Side-chain swaps in a minibinder against a DUF1876 protein

A glutamate, set on a helix among aliphatic and aromatic side chains, marks the binding site on this DUF1876 domain-containing protein from Coralloluteibacterium. All structures and binding outcomes here are computed, not measured.

Target: MTERFTRHETYEDYAITIRAHRAEADAAWELRVDIANPEGVRCMPAQRIANVEGASREDVAEVGLEQARILVYEFQKYGLEHQSRPPAED

Starting binder, 88 residues: MRIRKASSARFRNKNGNIRVRIYLNKIRSGGRTYYAIIFIYTNADADDDDIDVRVYVYTRGRVRARIYARIKKRRLRAFILLVLLLLQ

Structure prediction before any mutation:
Amino acid sequence: MTERFTRHETYEDYAITIRAHRAEADAAWELRVDIANPEGVRCMPAQRIANVEGASREDVAEVGLEQARILVYEFQKYGLEHQSRPPAED
Amino acid sequence: MRIRKASSARFRNKNGNIRVRIYLNKIRSGGRTYYAIIFIYTNADADDDDIDVRVYVYTRGRVRARIYARIKKRRLRAFILLVLLLLQ
């Protein structure tokens, strides 16, 4: 059975959403990381992390949350505004 | 060493249009798993030879290292390989 869970965090007024899934109980997780700015608009391409392992769902989600926090920090510090549609996933 | 291609997109800042390439690498060292995020910034509007590279190494809930460099484009591959080698 496919397992799924979602976690949300607000970081520096950005909305982070982690969506995780795995095909079965002993499989590794795949994460999708979505980040929206304080206006609720997606401000960077959705990110994917494959083959995440962890002792708990919280441990697994933390991998994606830390990636998202780093992305927010970097984009704020570099003053970035996204100009084009998100790139294709590859 | 396995380098996973992540994403790229164009952004704008006060100095103009930039292209950001983002790589994520999973690193196993000492029985622990680390992740390295590599940001590569290039000027989208010009043939600029200099690029900014920023590397973050993290584990669950903690950034362990931050590496910043401004290098020539032709040295990018060697710099990335050196950084990843030193982290192993």

The starting binder, which is the first lead, lays its strands across the target helix bearing that glutamate, E74, while its first strand pairs with the loop around target E81 and Q83. All swaps are in the binder.

Design 1. I18Q+I37V+F39Y gives a predicted affinity that is severely compromised. In the lead, these strand positions rest against target Y78 (position 18), Q67 and I70 (37), and I70, L71 and E74 (39). The variant cannot be placed reliably; added polarity and lost bulk may both suit this largely hydrophobic surface poorly.

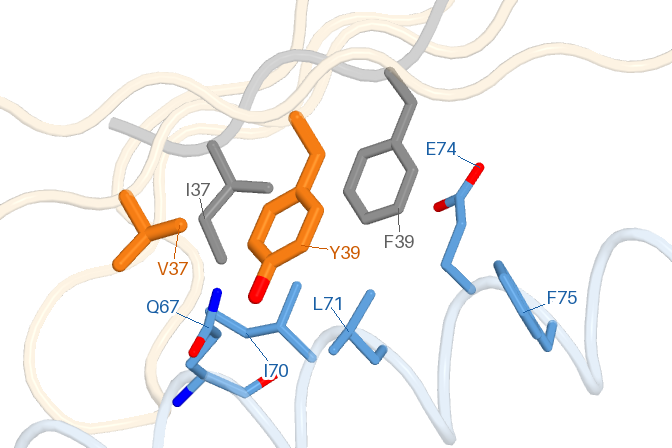
F39Y and I37V overlaid on the earlier pose near target I70, L71 and E74, with old side chains gray, new ones orange and target residues blue. Each close-up shows one of several predicted models, with close polar atoms joined by dashes; only those that persist from model to model count as bonds in the text.

Design 2. In modelled binding, the A6L+F11G+Y68R variant is improved, and it becomes the current lead. On the first strand, L6 gains contact with target Q47, while G11 gives up the phenylalanine's contacts with target F75 and its neighboring loop. The pose shifts, and binder A9 now meets F75, perhaps using the freed space. Binder R68 lies near target K77, an unpromising pairing of like charges.

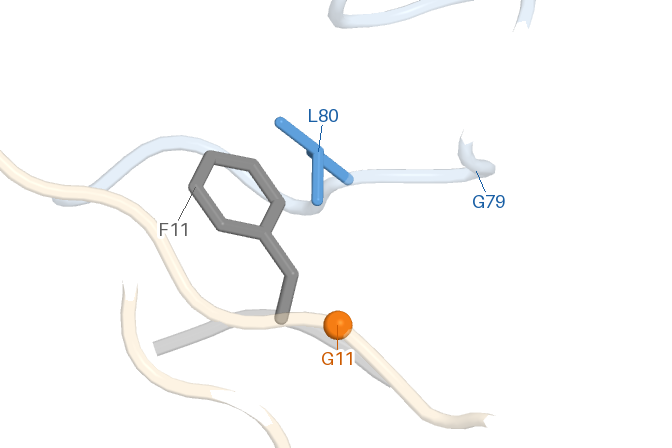
F11G beside target G79 and L80, with the old binder overlaid on the new pose.

Design 3. Per the model, I37T+V63A probably lowers affinity. T37 hydrogen-bonds to target Q67 but no longer covers I70, and A63, on the fifth strand, also leaves I70. The new polar bond apparently does not repay the lost hydrophobic contact.

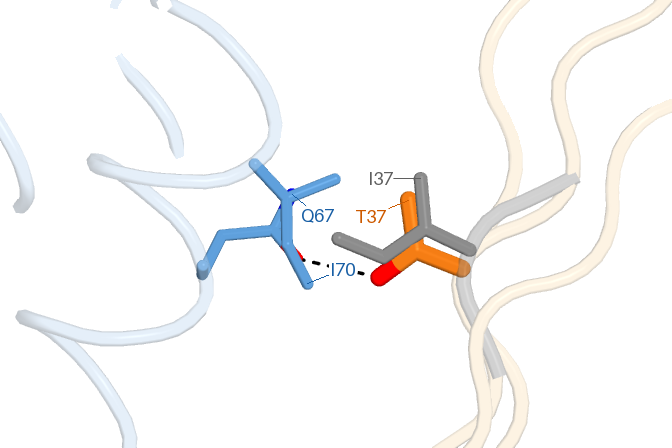
I37T with target Q67 and I70.

Design 4. With S7Q+R10E+R62H, the binder's predicted hold loosens. Q7 adds hydrogen bonds to target Q47 and R48, but the backbone pairing of position 10 moves from target E81 to Q83, and binder A9 leaves F75. This rearrangement of the first strand may outweigh the additions. H62 loses only a marginal contact with target E66.

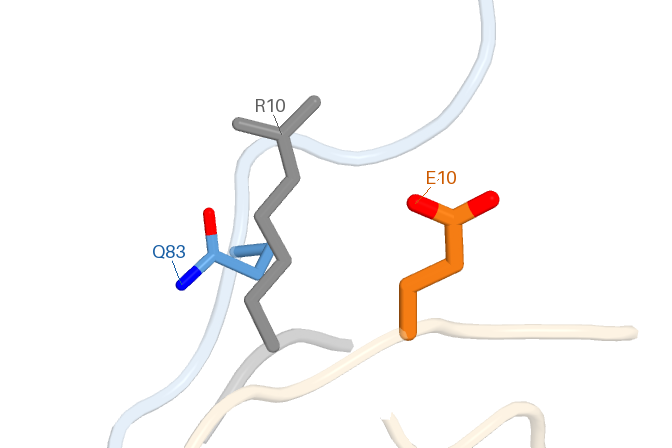
R10E at target Q83, with the old binder overlaid on the new pose.

Design 5. Next to the current lead, K5I+A9V is predicted to bind about equally well, and it is not retained. Position 5 has no stable target contact either way, and V9 meets target F75 as the alanine does.

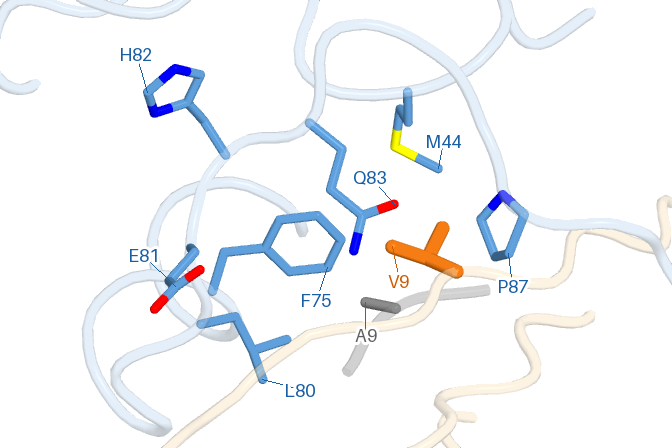
A9V among target residues including F75, L80 and P87.

Design 6. The L6F+R19Q+Y56W variant's computed binding falls far below the current lead's. Beforehand, binder L6 touches target Q47, binder R19 has no stable partner, and binder Y56, on the fourth strand, lies against target I70 and hydrogen-bonds to E74. No dependable pose emerges, so crowding by the larger rings is only a possibility.

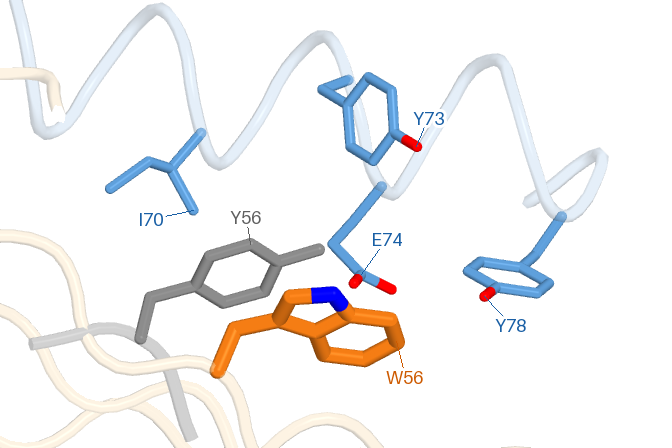
Y56W overlaid on the earlier pose, with target I70, Y73, E74 and Y78.

Design 7. Introduced into the binder, A9F+K26R improves predicted affinity, giving a new lead. F9 keeps target F75 and reaches P87, plausibly linking helix and loop with one nonpolar ring. R26 retains the lysine's hydrogen bond to the target N51 backbone. The pose shifts, and the backbones of binder S8 and R12 pair with target D90 and E81, respectively.

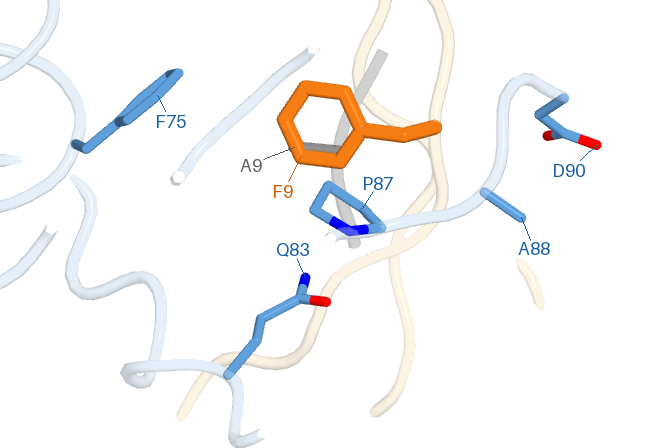
A9F near target F75, P87 and D90, with the old binder overlaid on the new pose.

Design 8. The R10Y+L24I+R26K variant is greatly impaired in modelled binding. Y10 contacts target P86 and P87 but forfeits the arginine's salt bridge to D90. Binder S8 also loses D90 and F9 loses P87, suggesting a disturbed grip on the loop. I24 drops a faint contact with target Q67, and K26 keeps the bond to N51.

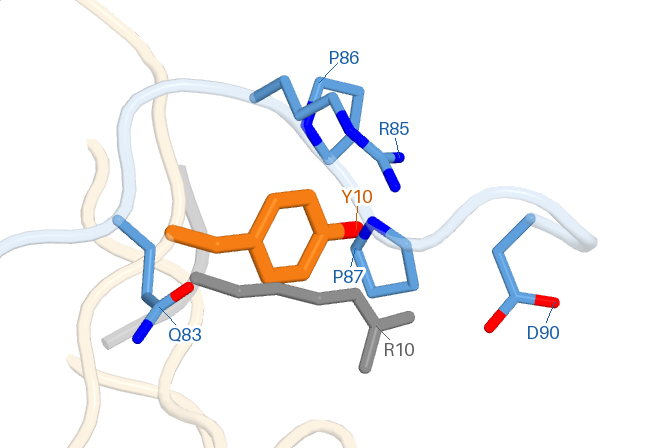
R10Y with target Q83, P86, P87 and D90.

Design 9. The model indicates that R4D+I22F probably lowers affinity sharply. D4 removes a positive charge near target R48 but finds no partner. On the second strand, F22 keeps target L71 yet trades F75 for Q47, and the first strand loses contacts with target D90 and P87. The ring may be too bulky here.

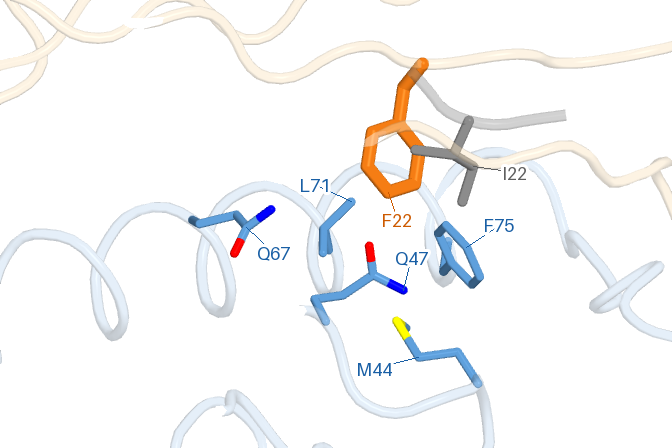
I22F with target Q47, L71 and F75.

Design 10. With D52I+Y56M, the computed hold loosens greatly. The swaps remove two hydrogen-bonding side chains from the fourth strand: the aspartate that binds target Y78, and the tyrosine that binds E74 while covering I70 and Y73. Neither replacement can supply those bonds, which may be why the pose is uncertain.

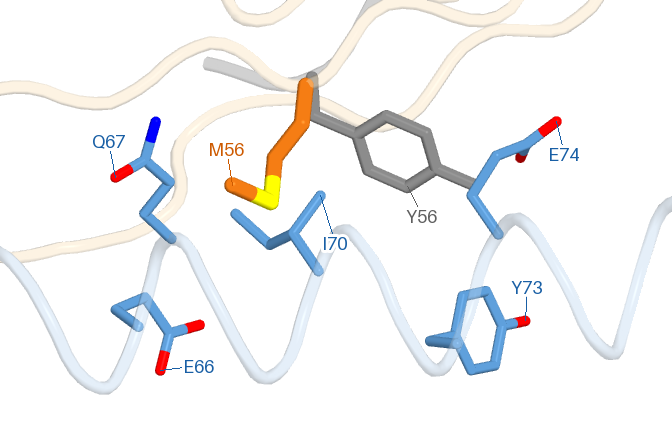
Y56M overlaid on the earlier pose, with target I70, Y73 and E74.

Design 11. I18V+R19E is predicted to bind far worse than the current lead. The shorter V18 only grazes target Y78 and L80, which the isoleucine contacts well. Position 19 loses its salt bridge to target D90, an acid that a glutamate would be expected to repel.

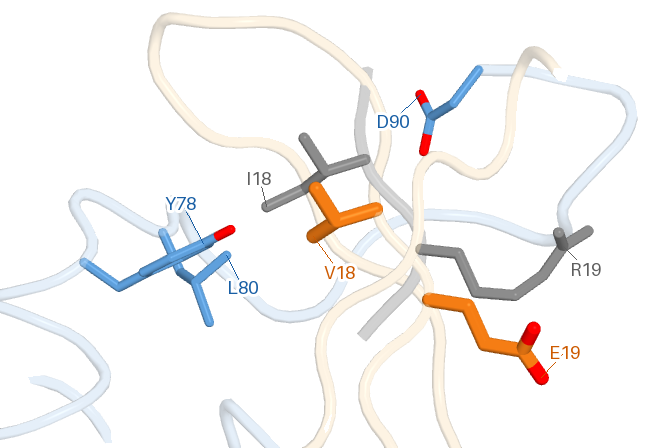
I18V and R19E with target Y78, L80 and D90.

Design 12. The K5A+Y41I+G61D variant's modelled binding greatly underperforms the current lead. On the third strand, I41 still meets target Y78 but loses both the tyrosine's ring contact and its hydrogen bond with E74, a plausible cost. A5 and D61 have no stable partners, and the first strand loses backbone bonds to target D90 and E81.

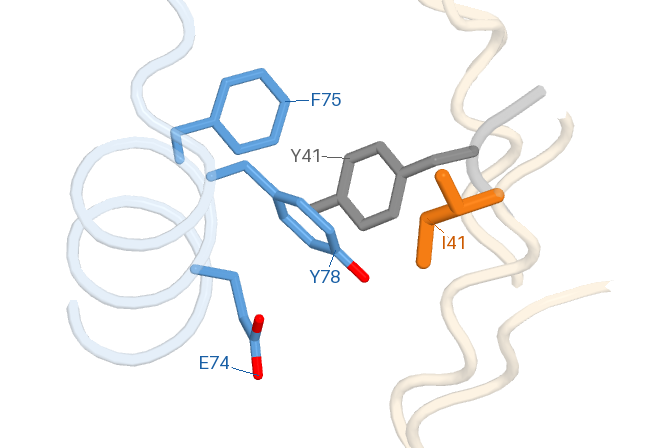
Y41I with target E74, F75 and Y78.

Design 13. S8R+Y41V gives a compromised predicted affinity. R8 loses the serine's backbone pairing with target D90 and forms no salt bridge in its place. V41 reaches neither target E74 nor Y78, again suggesting that this position suits a long, hydrogen-bonding ring.

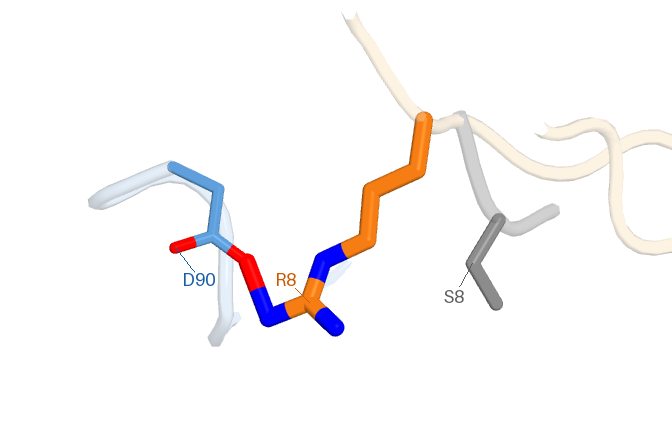
S8R at target D90, with the old binder overlaid on the new pose.

Design 14. In computed binding, the S7L+F9H variant is impaired. L7 gains contact with target M44, but H9 keeps only F75 and lets go of P87, while binder S8 loses target D90. The smaller, more polar ring probably links helix and loop less well.

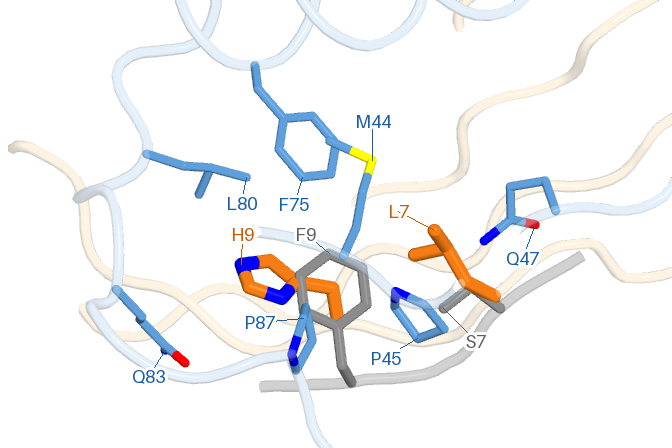
F9H and S7L with target residues including M44, F75 and P87.

Design 15. Per the model, V63I+R66F probably boosts affinity, and the variant takes the lead. On the fifth strand, I63 loses the valine's contact with target I70, and F66 brushes E74 where the arginine brushes Y73. Binder G61 gains a backbone hydrogen bond to target E66, but R26 loses its bond to N51. These contacts do not clearly explain the gain.

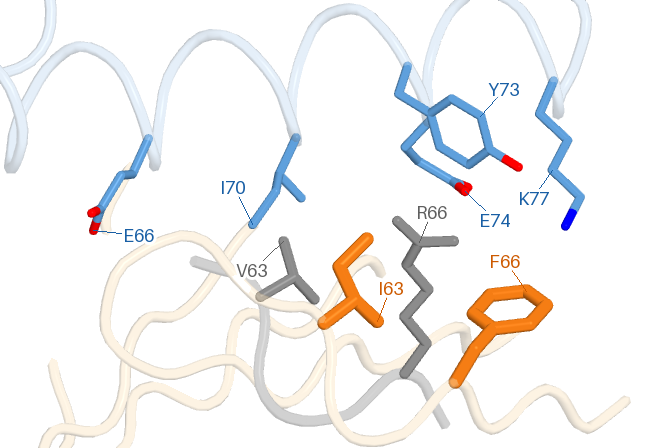
V63I and R66F with target E66, I70, Y73 and E74.

Design 16. With G11S+K14E+Y56F, the predicted hold loosens markedly. F56 preserves the ring contacts with target I70, Y73 and E74 but lacks the hydroxyl that bonds to E74. S11 presses against target L80, and E14 loses the lysine's slight contact with E81. Binder S8 and R12 lose their bonds to target D90 and E81, so the cost may arise at helix, loop or both.

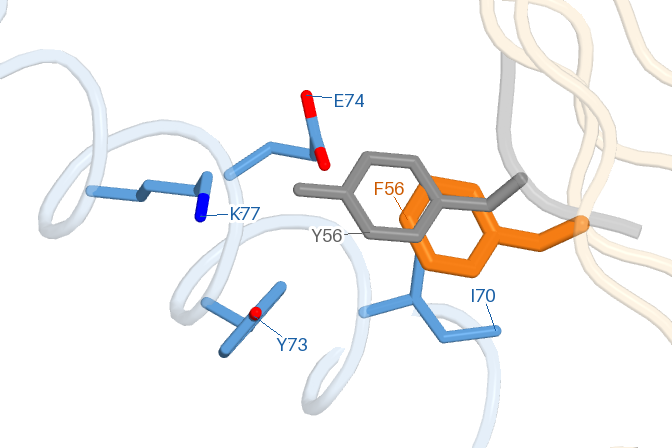
Y56F with target I70, Y73, E74 and K77.

The best overall is design 15, which carries A6L+F11G+Y68R, A9F+K26R and V63I+R66F. It is predicted to bind far better than the start, with a confidently modelled interface. Because the swaps arrive in groups, none earns individual credit.

Final binder: MRIRKLSSFRGRNKNGNIRVRIYLNRIRSGGRTYYAIIFIYTNADADDDDIDVRVYVYTRGRIRAFIRARIKKRRLRAFILLVLLLLQ

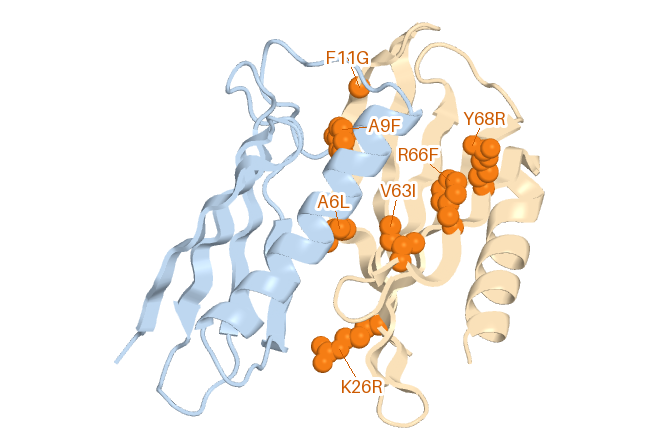
The final complex, with the target pale blue, the binder pale orange and side chains that differ from the start as orange spheres.

On the target helix, the predictions favor polar partners for E74 and Y78 within a hydrophobic surround. Binder Y41 and Y56 hydrogen-bond to target E74, binder R54 forms a salt bridge with it, and binder D52 bonds to target Y78. Binder I18, I22, I37, F39 and Y58 supply nonpolar cover for target I70, L71, F75, Y78 and L80.

At the target loop, the predictions favor phenylalanine at binder position 9, spanning target F75 and P87, with glycine at 11. They also favor backbone pairing from binder S8 and R12, and arginines at 12 and 19 facing target E81 and D90. The changes to avoid, judging from grouped swaps, are replacing tyrosine 41 or 56, shortening isoleucine 18 or 37, enlarging isoleucine 22, and putting an acid opposite target D90.